Biochemist: The target is the bacterial protein HicB.

Target sequence: MKSMVYKGYAARTEFDAEDEIFTGRIAGILDVVGFHADNVADLIAAFHEAVDDYLETCVAGDHG

Starting minibinder: SLRGSFYIDEEEKTFIIGVRKEDKTILYTITKKGIKIEELTENITEEEKKEMFKLFRLMLKGMAELFKEVFGMSVEEFFKKN

This is the structural model for those sequences.
Amino acid sequence: MKSMVYKGYAARTEFDAEDEIFTGRIAGILDVVGFHADNVADLIAAFHEAVDDYLETCVAGDHG
Amino acid sequence: SLRGSFYIDEEEKTFIIGVRKEDKTILYTITKKGIKIEELTENITEEEKKEMFKLFRLMLKGMAELFKEVFGMSVEEFFKKN
């Protein structure tokens, strides 16, 4: 897996030492769409789901 | 508090992990040759380096599956050979 890129979207990712969690958000969009996981493999899955959900919402609600 | 960032290039077989504490930054670069450690800022105390290294290892543990896919061996095996 190279850098967090999926369907043309990138993720910005971090690790928070206090909570021991990987976090991310979709870069380059107006909305704030975040996700998190305990490991990188799960973080990638969460990112893909977040992108899929975002796109589904945009298609369903944004026809103009 | 401590925060980390990461970048993984599977084609170049390179993991880059950045660890930040306040203004202080250490980069850990992992390639087939081993680990390169770069202190990007000055005045990092030995206690801070130990703390930041622990975060580096914790993050690397969270990448264990991807690490094995990229390097063909576990993190433990890699450190034993390098």
């Amino acid at each position: 897996m190279k850098s967090m890129v999926y369907k043309g979207y990138a993720a910005r990712t971090e690790f928070d030492a206090e909570d021991e969690i990987f976090t991310g958000r979709i870069a380059g969009i107006l909305d704030v769409v975040g996700f998190h996981a305990d490991n990188v493999a799960d973080l990638i899955a969460a990112f893909h789901e977040a992108v899929d959900d975002y796109l589904e919402t945009c298609v369903a609600g944004d026809h103009g | 508090s401590l925060r980390g960032s990461f970048y993984i290039d599977e084609e170049e077989k390179t993991f880059i992990i950045g660890v930040r504490k306040e203004d202080k930054t250490i980069l850990y670069t992992i390639t087939k040759k081993g680990i390169k450690i770069e202190e990007l800022t000055e005045n990092i105390t030995e206690e801070e380096k130990k703390e930041m290294f622990k975060l580096f290892r914790l993050m690397l543990k969270g990448m264990a599956e991807l690490f094995k896919e990229v390097f063909g061996m576990s993190v433990e095996e890699f450190f034993k050979k390098n």

Every structure and every effect on binding discussed here is computed rather than measured.

Is the L2I+D23N variant predicted to bind the target more strongly?

Structural biologist: No, it appears comparable, so the starting sequence remains the working design. L2, on the binder's first strand, rests against the target's A17, while the differently branched isoleucine only grazes it. Binder position 23, in a loop, makes no lasting target contact as aspartate or asparagine.

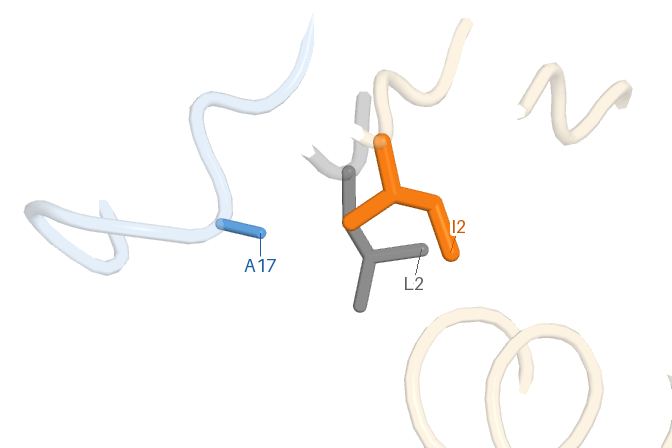
L2I beside the target's A17, with the old side chain gray, the new one orange and the target blue. In every panel, a dashed line is a polar contact in that particular model; only those that persist from model to model count as bonds in the text.

Biochemist: Is I16K+E65P better, worse or the same as the working design?

Structural biologist: The same, by prediction, and it is not kept. Binder position 16, on the second strand, engages the target with neither side chain. E65, in the binder's first helix, only brushes the target's A41, and proline loses that marginal contact.

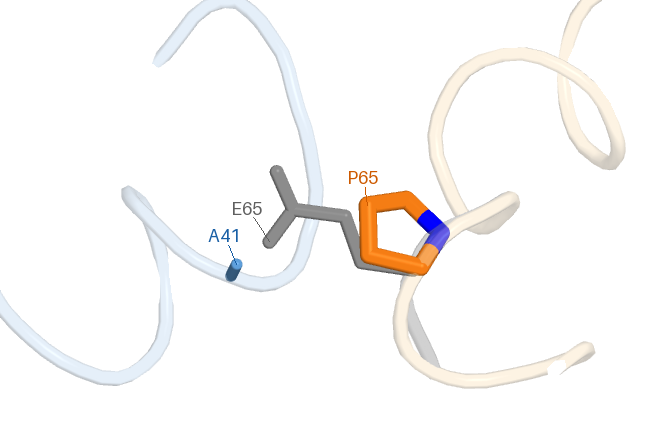
E65P near the target's A41.

Biochemist: What is the verdict on M59L: a help, a hindrance or neither?

Structural biologist: A predicted hindrance. From the binder's helix, M59 lies against the target's F15 and F22, and with leucine the complex cannot be modelled reliably. A flexible, unbranched methionine may fit those aromatic rings in a way that leucine cannot.

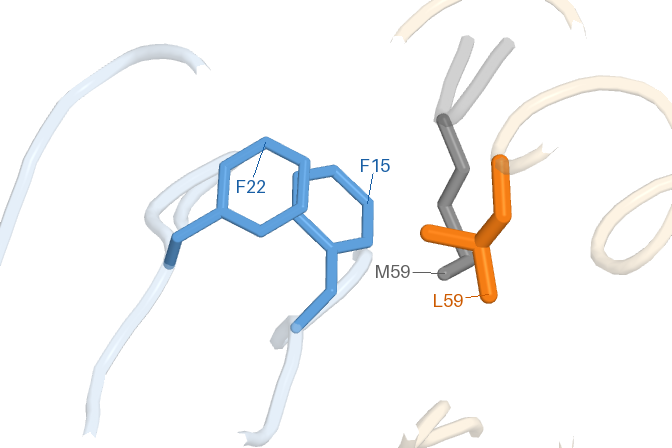
M59L with the target's F15 and F22.

Biochemist: What is the expected effect of E48D+L66E?

Structural biologist: It is expected to enhance binding, and it becomes the working design. Both sites are in the binder's helix, where position 48 has no persistent target contact before or after. L66 only skims the target's V40 and I44, whereas E66 settles against V40 and A41 and hydrogen-bonds to the A41 backbone. A carboxylate suits the exposed backbone NH groups at the start of a helix, which may explain the gain.

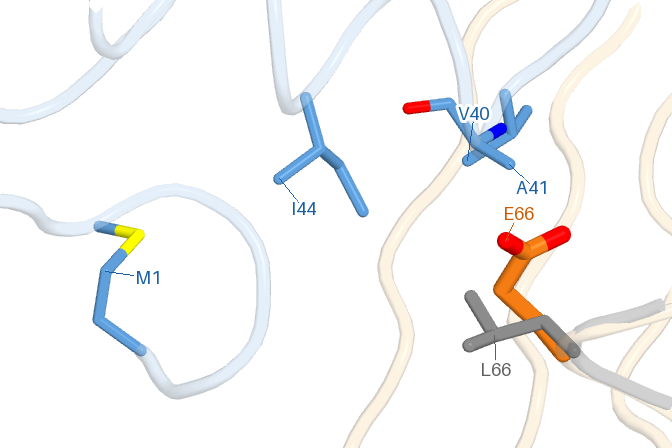
L66E with the target's M1, V40, A41 and I44.

Biochemist: Is R3L+E65P predicted to bind more strongly?

Structural biologist: No, it appears to bind more weakly. R3, on the binder's first strand, forms a salt bridge with the target's E14. Leucine touches E14 and D16 but cannot pair with their charges. Proline again loses the light touch on the target's A41, while the binder's M63 gains contact with the target's F22. The lost salt bridge is a plausible cause, though proline might also matter now that its neighbour is E66.

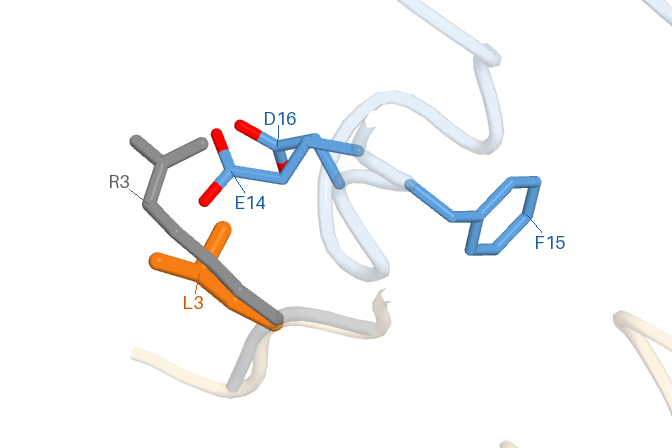
R3L with the target's E14, F15 and D16.

Biochemist: Does E65P+E66F come out better, worse or the same?

Structural biologist: Far worse, in the prediction. The variant has no dependable placement on the target, so its contacts are unknown. Phenylalanine cannot make glutamate's hydrogen bond to the target's A41, and proline may distort the binder's helix, but their shares cannot be separated.

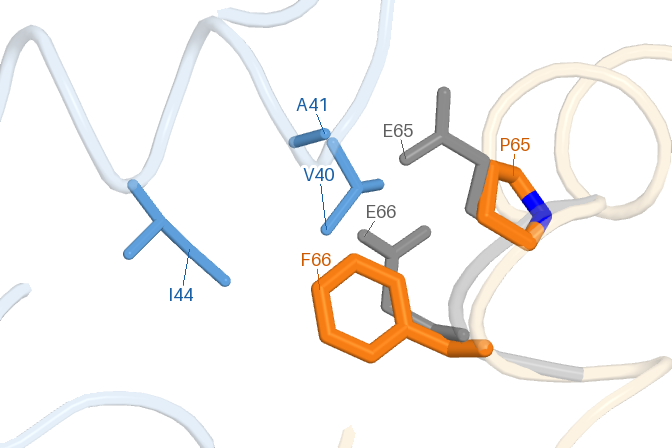
E65P+E66F with the target's V40, A41 and I44.

Biochemist: Is E66L a help, a hindrance or neither?

Structural biologist: A hindrance to modelled binding. Leucine gives up the hydrogen bond to the target's A41 and only grazes V40 and I44. Elsewhere, the binder's L2 loses its packing and backbone hydrogen bond with the target's A17. Because D48 stays in the binder, this reversal isolates the value of glutamate at 66.

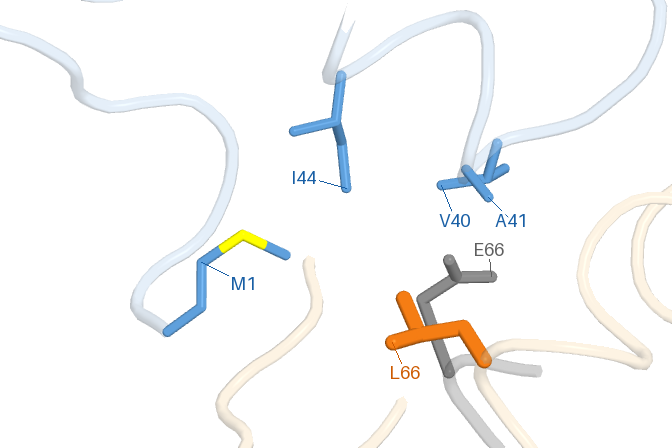
E66L with the target's M1, V40, A41 and I44.

Biochemist: What is D9W expected to do to binding?

Structural biologist: It is expected to have essentially no effect, and D9 stays. Neither residue at this site on the binder's first strand holds a contact with the target, so the large ring apparently finds nothing to bury itself against.

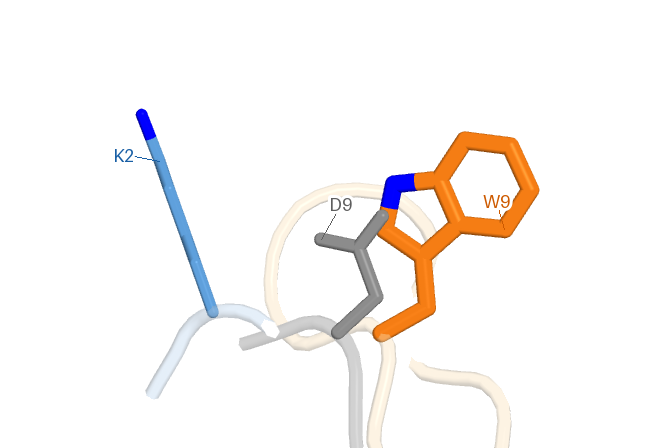
D9W with the target's K2.

Biochemist: Does Y7F strengthen predicted binding?

Structural biologist: No, it appears comparable, and Y7 stays. On the binder's first strand, tyrosine leans on the target's M1, while phenylalanine leans on K2. Either ring finds a partner at the target's N-terminus, which suggests that the hydroxyl contributes little.

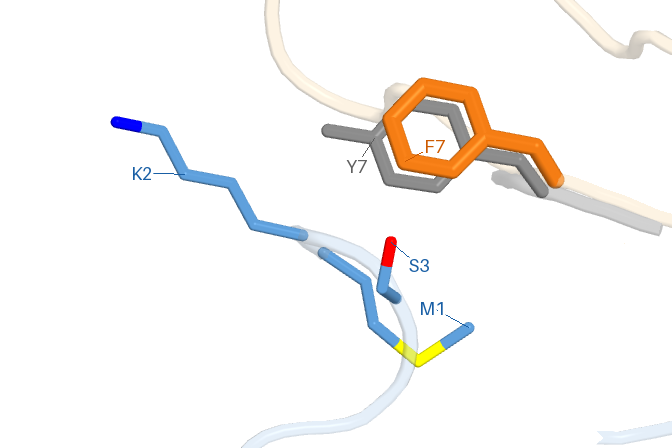
Y7F with the target's M1, K2 and S3.

Biochemist: How does G62F compare with the working design: better, worse or the same?

Structural biologist: It is predicted to be far worse. G62, in the binder's helix, makes a backbone-to-backbone hydrogen bond with the target's V40. No trustworthy complex emerges with phenylalanine, probably because such a close approach leaves no room for a ring.

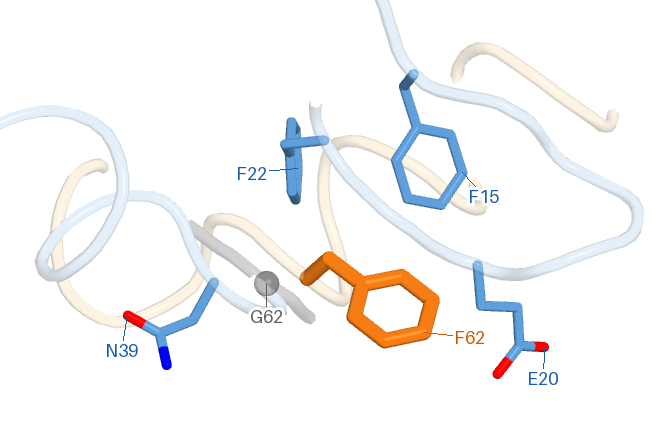
G62F with the target's F15, E20, F22 and N39.

Biochemist: Does G62S+E66P help, hinder or do neither?

Structural biologist: It greatly hinders predicted binding, and the binder's position becomes uncertain. The mutations replace the residues that hydrogen-bond to the backbone of the target's V40 and A41. Even serine may crowd position 62, while proline lacks the carboxylate and tends to disrupt helices. Either or both could be responsible.

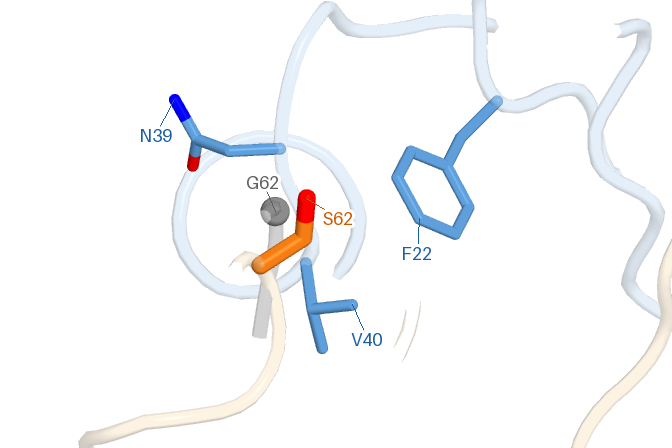
G62S with the target's F22, N39 and V40.

Biochemist: What effect is expected from G4Y+L55W?

Structural biologist: It is expected to diminish binding sharply. G4, on the binder's first strand, pairs its backbone with that of the target's F15, and the binder's helical L55 rests against F15 and A17. The variant has no reliable docked arrangement. Two large aromatics near the same target residue probably overfill the space.

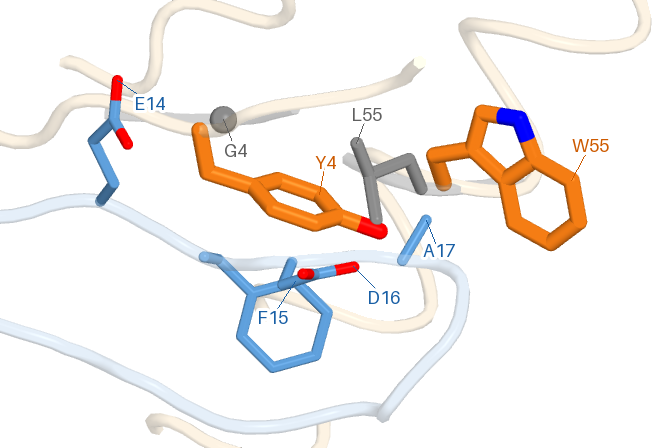
G4Y+L55W laid onto the working design's pose, with the target's E14, F15, D16 and A17.

Biochemist: Is R3L+E66P predicted to bind more tightly?

Structural biologist: No, it appears weaker. Leucine touches the target's E14 without the salt bridge, and proline keeps contact with the target's V40 but loses the packing and hydrogen bond at A41. The binder's E65 now rests on A41, which apparently does not make up for the missing polar interactions.

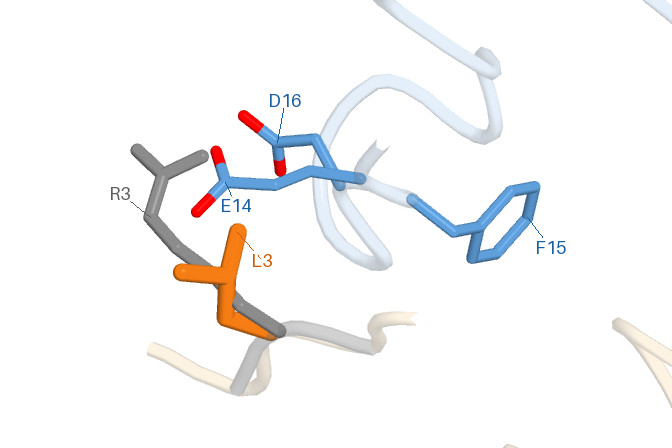
R3L with the target's E14, F15 and D16.

Biochemist: Is L2Y+E66T better, worse or the same?

Structural biologist: Worse, as computed. The binder's L2 has both packing and a backbone hydrogen bond with the target's A17, whereas tyrosine merely brushes F15 and A17. Threonine at 66 only grazes the target's V40 and A41, and is perhaps too short to bond as glutamate does. Both sites loosen, so neither takes the blame alone.

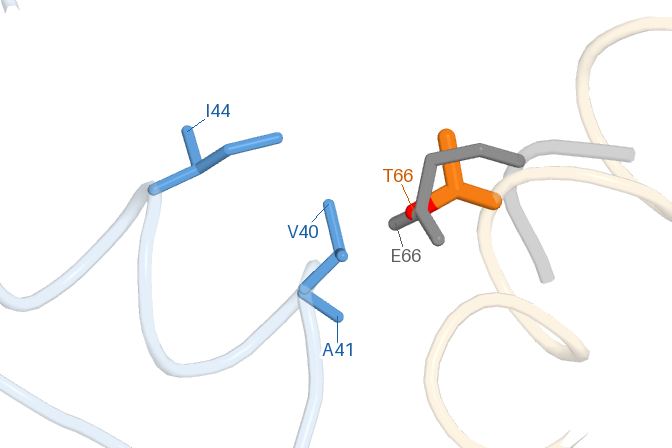
E66T with the target's V40, A41 and I44.

Biochemist: What is the verdict on G4V+R20H: help, hindrance or neither?

Structural biologist: A large predicted hindrance, with no convincing placement on the target. Branched valine may obstruct the backbone pairing between the binder's G4 and the target's F15. R20, on the binder's second strand, has no stable target contact in the working design, so position 4 is the likelier cause, though it is not changed alone.

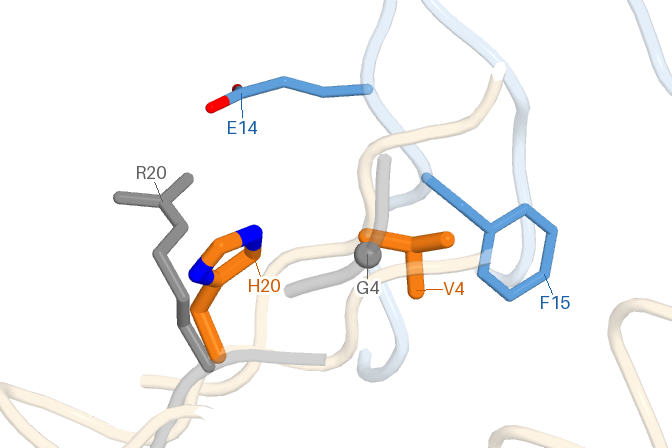
G4V+R20H laid onto the working design's pose, with the target's E14 and F15.

Biochemist: In short, what is the expected effect of L55A?

Structural biologist: It is expected to enhance binding greatly, and it joins the working design. Leucine in the binder's helix presses against the target's F15 and A17, which alanine hardly reaches. The binder's F6 also loses contact with the target's L43, and E66 loses its packing on the target's A41 while keeping the hydrogen bond. These losses do not explain the gain. One possibility is that a smaller side chain relieves crowding and lets the binder seat more comfortably.

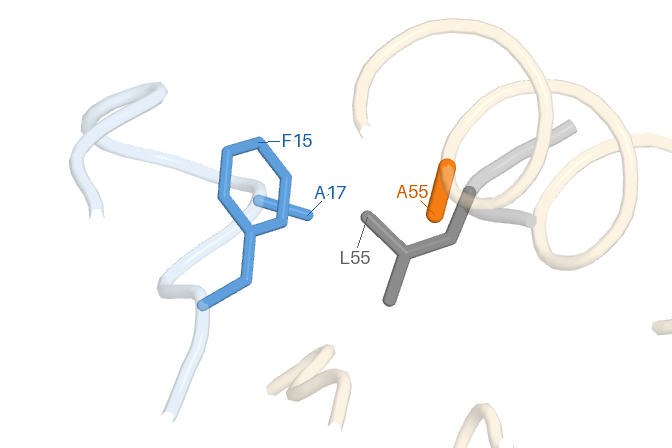
L55A with the target's F15 and A17.

Biochemist: Is G62I predicted to bind more strongly?

Structural biologist: No, it appears to bind far more weakly. Isoleucine reaches the target's F15 and F22, and the binder's M63 also meets F22, but the backbone hydrogen bond to the target's V40 disappears. The binder's E66 loses its bond to A41, and its L2 and F6 come away from the target's A17 and T13, respectively. The added bulk seems to wedge the partners out of alignment.

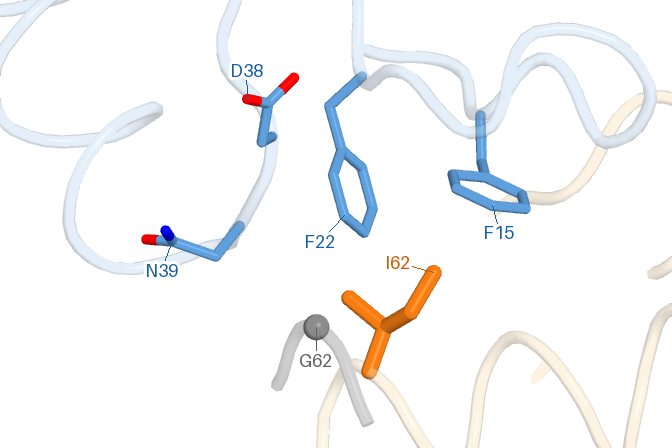
G62I with the target's F15, F22, D38 and N39.

Biochemist: Is E66A better, worse or the same as the working design?

Structural biologist: Far worse for predicted binding. The binder's glutamate lies against the target's V40 and hydrogen-bonds to the A41 backbone, while alanine holds no lasting contact. Alanine is well suited to helices, so the cost probably comes from those missing interactions.

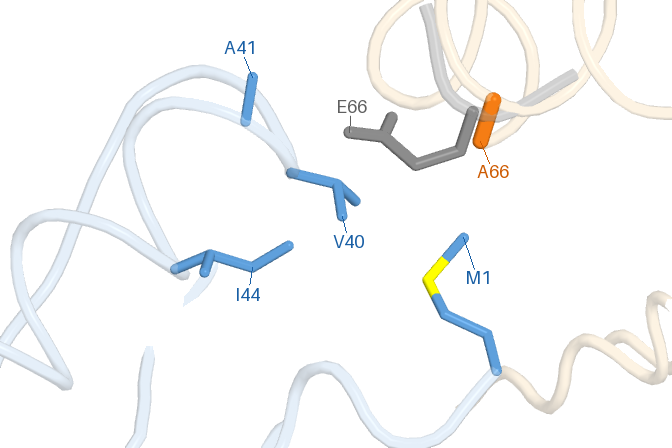
E66A with the target's M1, V40, A41 and I44.

Biochemist: Which design comes out best overall?

Structural biologist: The one carrying E48D+L55A+L66E. Its predicted binding is far better than that of the starting design, and its interface is modelled with confidence.

Final sequence: SLRGSFYIDEEEKTFIIGVRKEDKTILYTITKKGIKIEELTENITEEDKKEMFKAFRLMLKGMAEEFKEVFGMSVEEFFKKN

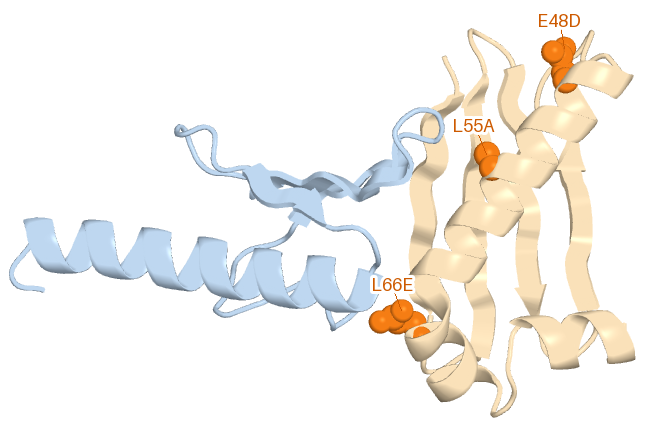
The whole final complex, with the target pale blue, the binder pale orange and the side chains that differ from the start as orange spheres.

Biochemist: What does this target want from a binder?

Structural biologist: The predictions favor a strand and a helix that both come close to the target's backbone. On the binder's strand, L2 and G4 form backbone hydrogen bonds with the target's A17 and F15, and the variants point to an aliphatic side chain at 2 and glycine at 4. Positive charge suits the acidic patch alongside: in the final design, the binder's R3 pairs with the target's E14 and D16, and its R20 with E14.

Hydrophobic side chains fill out the interface. The binder's F6 meets the target's M1, M4, T13, F22 and V40, and its I8 meets M1. From the binder's helix, L58 and M59 cover the target's F15, with methionine preferred to leucine at 59, and M63 covers V40. The same helix does best with a small alanine at 55, glycine at 62 against the target's V40 backbone, and glutamate at 66 to reach the A41 backbone.

The predictions disfavor bulk at binder position 62, probably also at 4 and 55, and every variant that replaces E66. Variants lacking R3 also fare worse, though each carries a second mutation. The changes at binder positions 7, 9, 16 and 23 make little difference. Above all, the modelled complexes argue against adding hydrophobic contact at the expense of hydrogen bonds to the target's backbone.